Antibody Fv substitutions against an arthropod PNT domain

An arginine on one of the target's helices is the landmark of this site, touched by both chains of the starting antibody Fv. The target is a PNT domain-containing protein from Arthropoda, possibly just one domain of it.

Target: MPAQVPPLTPGTNKKMTEALKASFASWEKEQIKLNIVKDPREWNETAVEHWLSWAIREFSLEGVKLQQFCMRGKDICAMGKEAFLARAPPFMGDILWEHLEILQKGVEYTDCYPP

Starting Fv: VH: QVQLQQSDAELVKPGASVKISCKASGYSFLIHGVHWVKQKPEQGLEWIGYIFPFFDYTKYNEKFKGKATLTADKSSSTAYMQLNSLTSEDSAVYFCKMGTEGYWGQGTTLTVSS VL: DIVMTQSQKFMSTSLGNRVSVTCKASQNLYYIFAWFQQKPGQSPKTLIYSIPLRTSGVPDRFTGSGSGTDFTLTINNVQSEDLAEYFCQQDLSLPVTFGGGTKLEIK

Computed backbone of the complex, before any changes:
């Protein structure tokens, strides 16, 4: 379907990027309440559903078809950006993928620099 | 913590228009949908529509197309709903709602009286 | 449109009791489901914004359960301030829809 919203790119509005950081902190709060592990590659299907449910609420997403994501976090992380964006609404898929990459990168940082 | 402050109650005559505001604070206004809800006594709640401020993207409940117009001022973090061609059926309390934890504004009472 | 059905319009209970408010959806909502409370003369207050997550500041005696199409709000140790109407909501699919409400009376 035609996107009324342009895709996110490296040169996309700095305000959007800063707002996304604040929103990603909201996931961390929810993740802790739900006792979901930080590494998305270790999420079971239920954790993936909670993550997507959070994103739908947080960003007022439309058209995310949760039945297309009945899989483990390992499988989502491994499918690649192109395949992921094909399953997600325009713009909103880019937000979700960026979040997923940040979560994976955050785990790698923690492993190298423990608290 | 999200705080939503709506404009004051309105008393207007049939046929007029009104513009209700919803100012958000403690929240990233640009990337969160602002939803509007109508509540009439004894008739429950009806979703009017939402606006996604970053792109001025709107969706309306079919029942309110032509009645409601949603806009946003990104610089003041304020969403607006304009209601046109008012009739007594538009008398209700109108709420804005926003945020992942579902925060509600305090409501704006609209009374349309001849 | 997703139809949200609260079959009990009124419920009555006593202080300290446990009460459950139910809501049925016409299709699978996963966890994209909310409960909110509206006290007389006040704006709604979200209690559960996604199953089972409580909004900040909501007492833990309010619990949300269920998934799919059948959802329950349980109020343990009912207090006098729980006199209110309780509504369910889905926002998985537009238009956003609400249940008809359940009014809780406290003897």
């Amino acid at each position: 379907m035609p996107a009324q919203v342009p895709p996110l790119t490296p040169g996309t509005n700095k305000k959007m990027t800063e707002a996304l950081k604040a929103s990603f902190a909201s996931w961390e709060k929810e993740q802790i309440k739900l006792n979901i592990v930080k590494d998305p590659r270790e999420w079971n299907e239920t954790a993936v559903e909670h993550w997507l449910s959070w994103a739908i609420r947080e960003f007022s997403l439309e058209g995310v078809k949760l039945q297309q994501f009945c899989m483990r976090g390992k499988d989502i992380c491994a499918m690649g950006k192109e395949a992921f964006l094909a399953r997600a609404p325009p713009f909103m898929g880019d937000i979700l993928w960026e979040h997923l990459e940040i979560l994976q990168k955050g785990v790698e940082y923690t492993d190298c620099y423990p608290p | 913590q999200v705080q939503l402050q709506q404009s004051d109650a309105e008393l207007v005559k049939p046929g007029a228009s009104v513009k209700i505001s919803c100012k958000a604070s403690g929240y990233s206004f640009l990337i969160h949908g602002v939803h509007w809800v109508k509540q009439k006594p004894e008739q429950g709640l009806e979703w009017i529509g939402y606006i996604f401020p970053f792109f001025d993207y709107t969706k309306y409940n079919e029942k309110f197309k032509g009645k409601a117009t949603l806009t946003a001022d990104k610089s003041s973090s304020t969403a607006y709903m304009q209601l046109n061609s008012l009739t007594s059926e538009d008398s209700a309390v109108y709420f804005c709602k926003m945020g992942t934890e579902g925060y509600w504004g305090q409501g704006t009472t609209l009374t349309v009286s001849s | 449109d997703i139809v949200m059905t609260q079959s009990q319009k009124f419920m009555s209970t006593s202080l300290g009791n446990r009460v459950s408010v139910t809501c049925k959806a016409s299709q699978n909502l996963y966890y994209i489901f909310a409960w909110f409370q509206q006290k007389p003369g006040q704006s709604p207050k979200t209690l559960i914004y996604s199953i089972p997550l409580r909004t900040s500041g909501v007492p833990d005696r309010f619990t949300g359960s269920g998934s799919g199409t059948d959802f329950t709000l349980t109020i343990n140790n009912v207090q006098s301030e729980d006199l209110a109407e309780y509504f369910c909501q889905q926002d998985l699919s537009l238009p956003v829809t609400f249940g008809g409400g359940t009014k809780l009376e406290i003897k």

That arginine is R57. Binder residues are marked VH or VL, unmarked residues are the target's, and numbering runs sequentially along each chain. All structures and binding effects here come from computation, with none measured.

1. VH T100→A + VL Y31→F + VL I32→V gives a better predicted binder than the start and becomes the running best. VH A100, in CDR-H3, gives up threonine's side-chain hydrogen bond to R57 but bonds through its backbone to both R57 and E58. In CDR-L1, VL F31 stays against E49 and H50 and adds backbone hydrogen bonds to S53 and R57, while VL V32 still packs on S53 and I56. Trimmed side chains may let the loops sit closer, though no substitution is isolated.

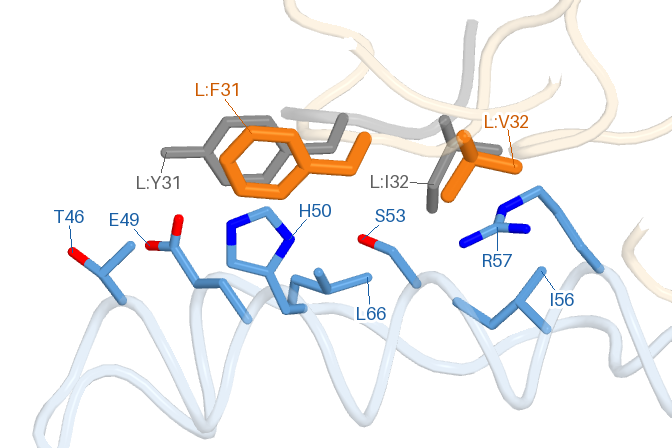
VL Y31→F and VL I32→V near E49, H50, S53, I56 and R57, with old side chains gray, new ones orange and target residues blue. Throughout, dashed lines are the polar contacts of just the one model drawn; some don't hold up in repeat predictions, and the text doesn't count them.

2. VH H35→Y + VH F54→V + VH K59→R is a poorer predicted binder and is dropped. VH Y35 loses histidine's hydrogen bond to S60. In CDR-H2, VH V54 only grazes M16, where the ring covered T12, K15 and M16. VH R59 preserves the salt bridge to E62, so the first two changes seem the likelier costs.

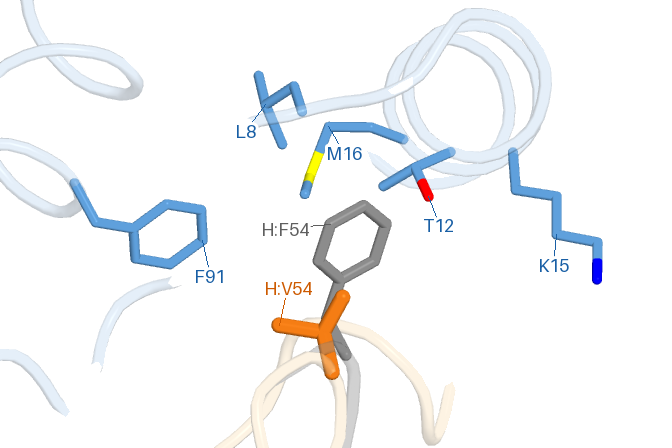
VH F54→V beside T12, K15 and M16.

3. With VH H35→Y + VH Y50→I + VL S50→N, the predicted binder is poorer, and the running best stands. VL N50 gains hydrogen bonds to E30 and R57, but both VH substitutions give up theirs to S60. Polar contacts with that loop serine may be worth more than the new ones.

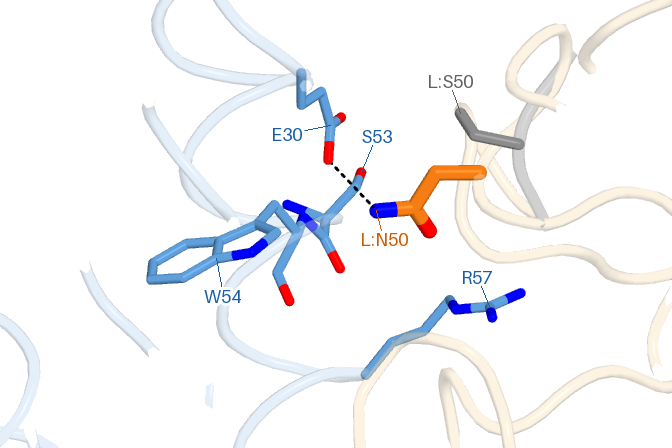
VL S50→N near E30 and R57.

4. VH G33→S + VL S56→T leaves predicted binding about level and is not kept. VH S33, like glycine, merely brushes F59 and S60, and VL T56 retains a hydroxyl and the hydrogen bond to K29.

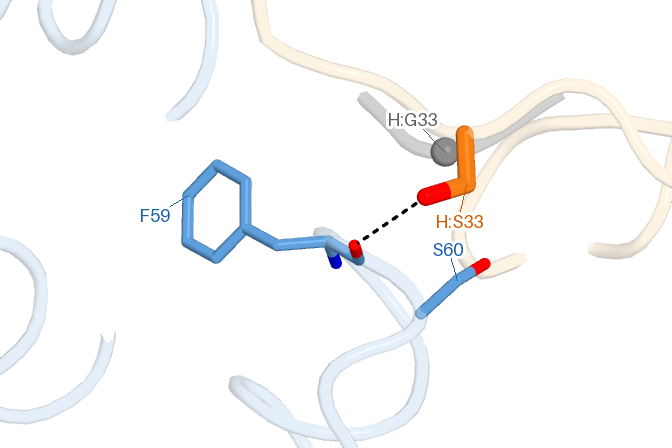
VH G33→S beside F59 and S60.

5. VL L92→E makes a poorer predicted binder and is discarded. The CDR-L3 leucine lightly touches I56 and L66, whereas glutamate finds no steady partner. A charge probably suits this hydrophobic edge badly.

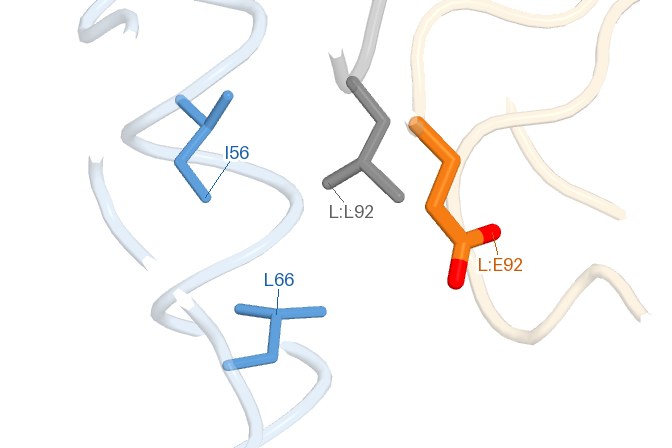
VL L92→E near I56 and L66.

6. VH F55→S + VL S50→K is also a poorer predicted binder, so neither is kept. The CDR-H2 phenylalanine covers a hydrophobic patch of V5, P6, L8, M16 and F91, while serine scarcely reaches V5. VL K50 gains a salt bridge to E30 and hydrogen bonds to H50 and S53, but the uncovered patch may outweigh them.

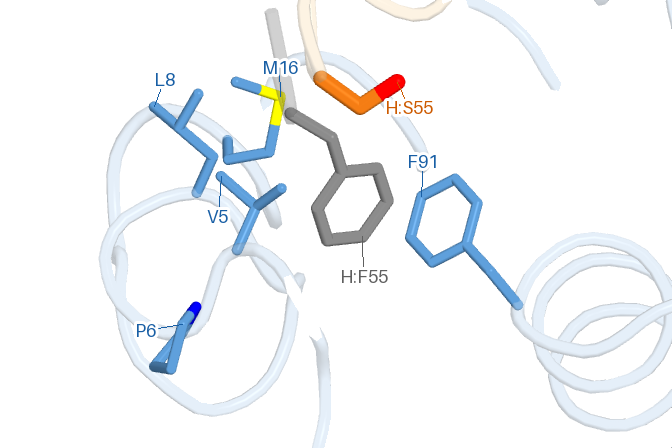
VH F55→S at V5, P6, L8, M16 and F91.

7. VH F55→L yields a better predicted binder, the new running best. Leucine packs on just V5 and F91, and neighboring VH F54 now reaches F91 too. The narrower footprint does not itself explain the gain; perhaps the two side chains share the patch more comfortably.

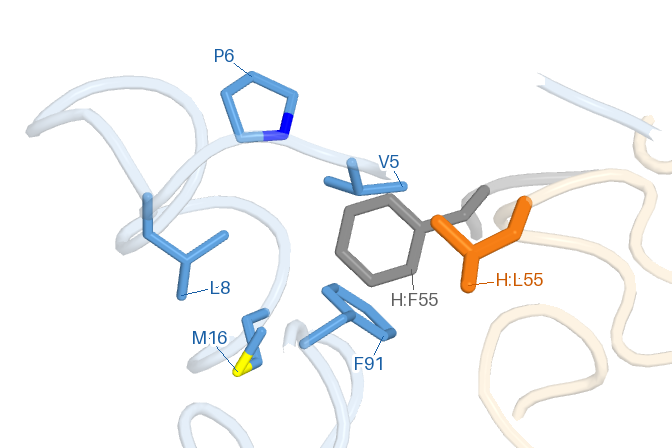
VH F55→L at V5, P6, L8, M16 and F91.

8. A poorer predicted binder comes from VH Y27→F + VL S50→K, which is set aside. Without its hydroxyl, VH F27 loses the hydrogen bond to E58 and keeps no steady contact. VL K50 again pairs with E30, but VH A100 loses its backbone bonds to R57 and E58. Either substitution could be responsible.

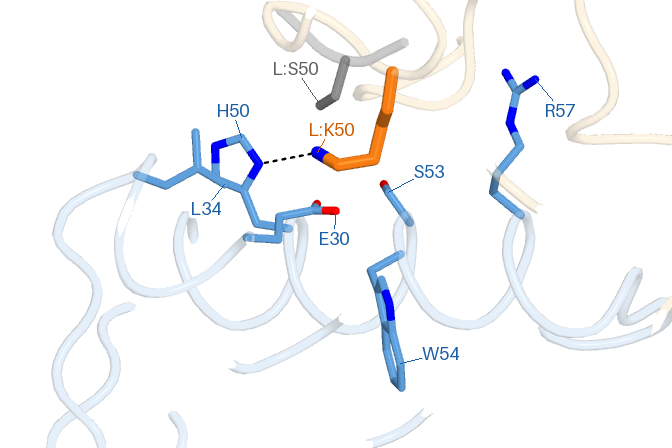
VL S50→K near E30, H50, S53 and W54.

9. VL F31→P + VL S50→R + VL L92→R is a far poorer predicted binder and goes no further. The Fv cannot be placed reliably on the target, so causes are conjecture. Proline removes the ring that lay on T46, E49 and H50 and constrains the backbone, while the arginines add bulk and positive charge not far from R57.

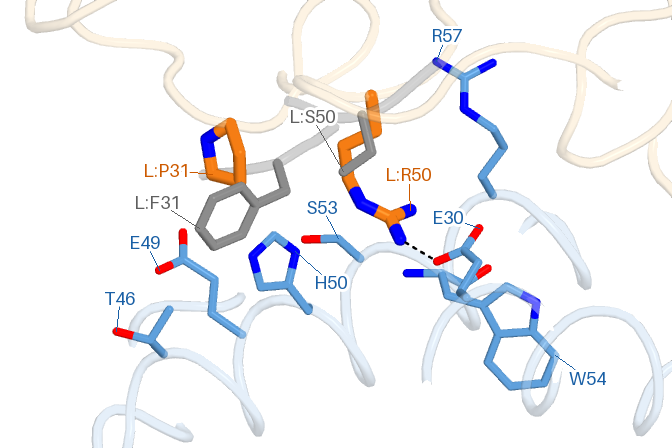
VL F31→P and VL S50→R near E30, E49, H50 and R57.

10. VH L55→I + VH A100→V + VL Y30→G produces a poorer predicted binder and is rejected. VH I55 trades V5 and F91 for P6. VH V100 still packs on R57 and E58 but loses the backbone hydrogen bonds, possibly because its branched side chain holds the loop away. VL G30 forfeits most of tyrosine's contact with E49 and L66.

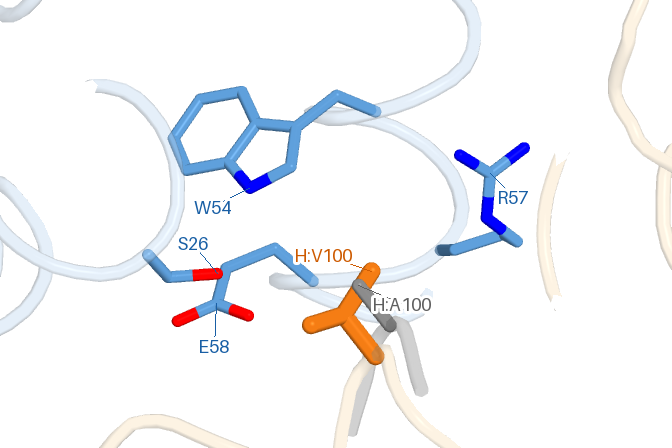
VH A100→V beside R57 and E58.

11. After VL Y30→R + VL L94→F, predicted binding is much the same, and the running best is unchanged. VL R30 keeps the packing on E49 and L66 and adds a salt bridge to E49. VL F94 rests on E62 as leucine did. Contacts lost elsewhere, including the VH A100 backbone bond to R57, may cancel any gain.

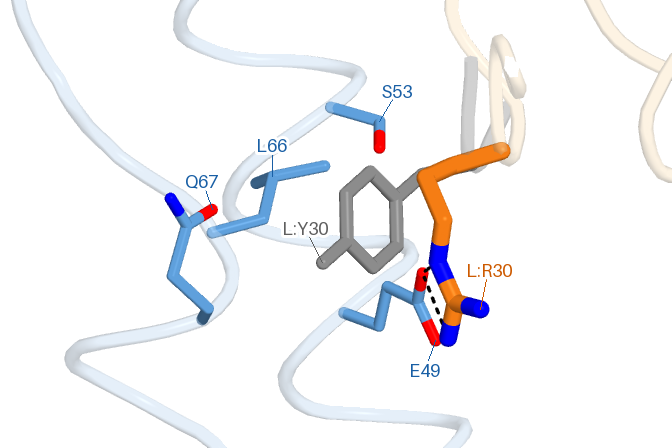
VL Y30→R near E49 and L66.

12. VH L55→A is a poorer predicted binder, so leucine stays. Alanine makes no lasting contact with V5 or F91. Together with round 7, this suggests the position suits a medium-sized hydrophobic side chain, long enough to reach the patch.

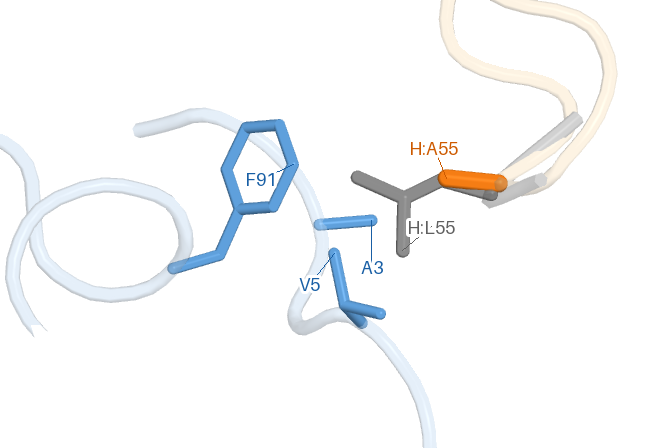
VH L55→A near V5 and F91.

13. VH F54→M is a comparable predicted binder and is not adopted. Methionine keeps F91 and packs on M16 in place of T12. A long, flexible hydrophobic chain can apparently stand in for the ring.

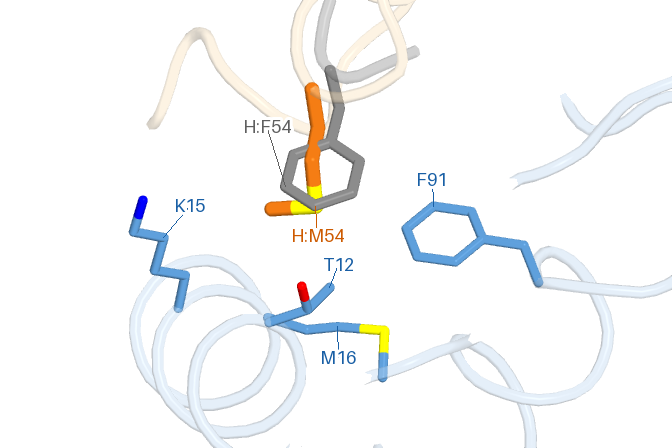
VH F54→M among T12, M16 and F91.

14. VH G33→Y + VH L55→T gives a far poorer predicted binder and is abandoned. No dependable binding mode emerges. Tyrosine may be too large for glycine's place beside F59 and S60, and threonine is shorter and more polar than the leucine on V5 and F91.

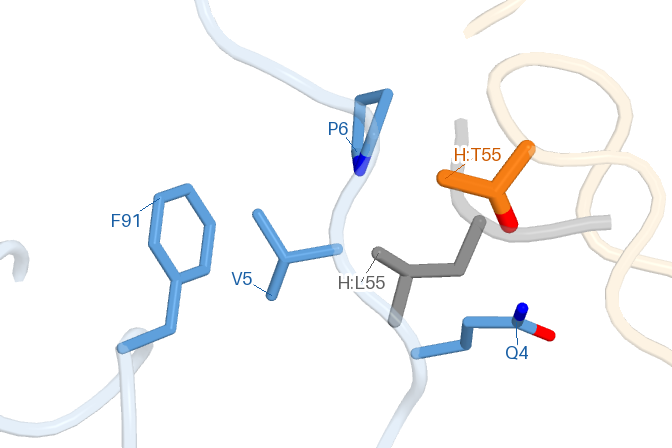
VH L55→T near V5, P6 and F91.

15. VH G33→A + VL L94→F is a better predicted binder and takes over as the running best. VL F94 extends the CDR-L3 packing from E62 to S60. VH A33 only skims S60, though its methyl may steady CDR-H1, where VH I31 gains M16. The same phenylalanine came with no net gain in round 11, so credit cannot be assigned to it alone.

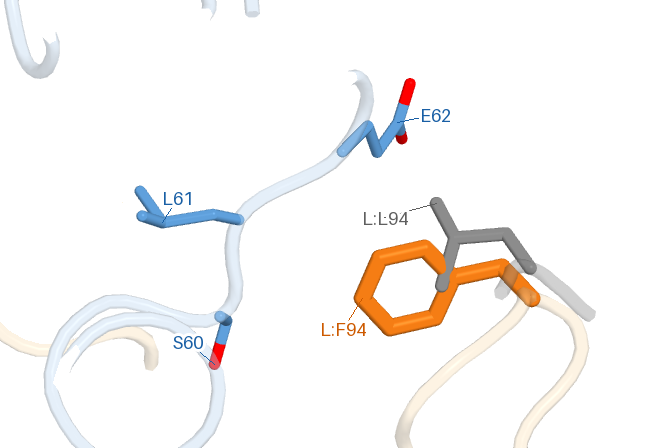
VL L94→F beside S60 and E62.

16. From VH H32→R + VH V34→M + VL P52→S comes a better predicted binder, which is carried forward. VH R32 replaces histidine's hydrogen bonds to S23 and E58 with a salt bridge to E58. Neither VH M34 nor VL S52 touches the target steadily. The charge pair is the most visible explanation, but the other two could act through loop shape.

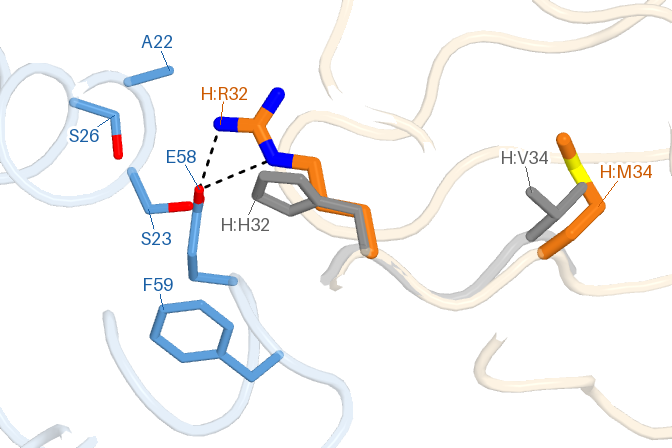
VH H32→R and VH V34→M, with S23, E58 and F59.

17. VL V32→M makes a far poorer predicted binder, and valine is retained. The model no longer settles on a trustworthy complex. Valine sits against S53 and I56, where the starting isoleucine also fits, so this spot probably needs a compact, branched side chain.

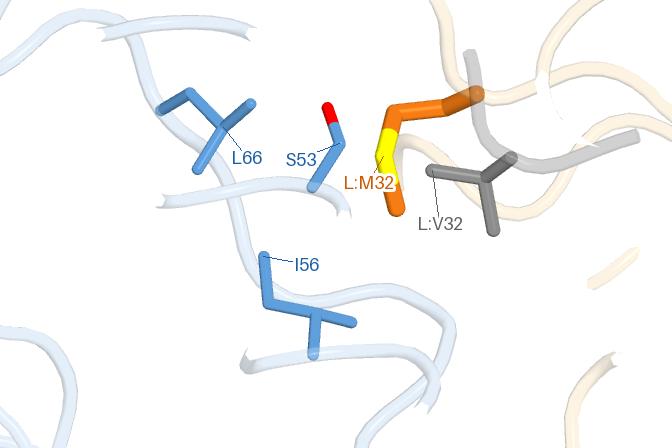
VL V32→M near S53, I56 and L66.

18. With VH F54→L + VL S50→D + VL F94→G, the predicted binder is far poorer, and the set is dropped. VH L54 holds M16 and F91 but releases P6, L8 and T12. VL D50 forms a salt bridge with R57 and a hydrogen bond to S53, yet lies close to the like charge of E30. VL G94 gives up nearly all the packing on S60 and E62. Lost packing and repulsion may both contribute.

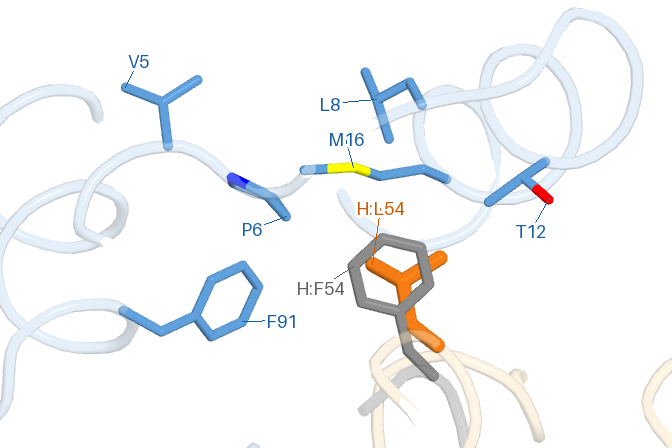
VH F54→L at P6, L8, T12, M16 and F91.

The best design overall is that of round 16, which accumulates the substitutions of rounds 1, 7, 15 and 16. It is a far better predicted binder than the start, with a confidently modelled interface.

Final Fv: VH: QVQLQQSDAELVKPGASVKISCKASGYSFLIRAMHWVKQKPEQGLEWIGYIFPFLDYTKYNEKFKGKATLTADKSSSTAYMQLNSLTSEDSAVYFCKMGAEGYWGQGTTLTVSS VL: DIVMTQSQKFMSTSLGNRVSVTCKASQNLYFVFAWFQQKPGQSPKTLIYSISLRTSGVPDRFTGSGSGTDFTLTINNVQSEDLAEYFCQQDLSFPVTFGGGTKLEIK

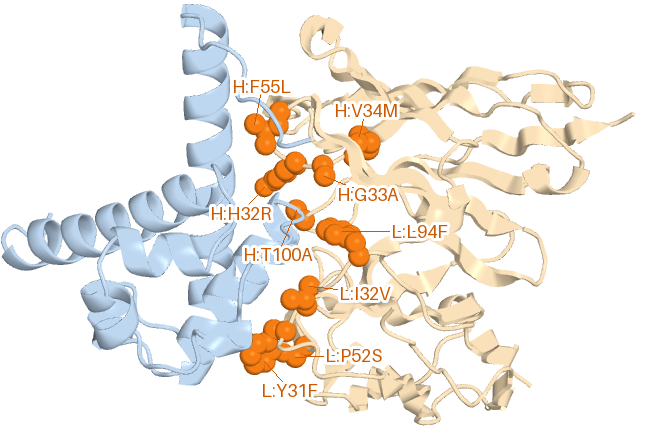
The final complex, with the target pale blue, the binder pale orange and side chains that differ from the start as orange spheres.

The predictions favor hydrophobic cover on the patch around M16 and F91: phenylalanine or methionine at VH 54 and leucine at VH 55, with VH I31 alongside on M16, A19, L20 and F59. From E58 to E62 they favor well-placed polar partners, namely VH R32 for E58, VH H35 and VH Y50 for S60, and VH K59 for E62, with VL F94 packed over S60 and E62. Along the helix leading to R57, they favor a ring at VL 31, a compact valine at VL 32 and a small alanine at VH 100. Several of these preferences rest on combined substitutions.

The clearest things to avoid, each tested alone, are methionine at VL 32, glutamate at VL 92 and alanine at VH 55. Tyrosine at VH 33 or VH 35 and proline at VL 31 are suspect, though seen only in combinations. The same holds for replacing the serine at VL 50, between the opposite charges of E30 and R57: asparagine, lysine and aspartate all add polar contacts there, yet every design carrying one is a poorer predicted binder.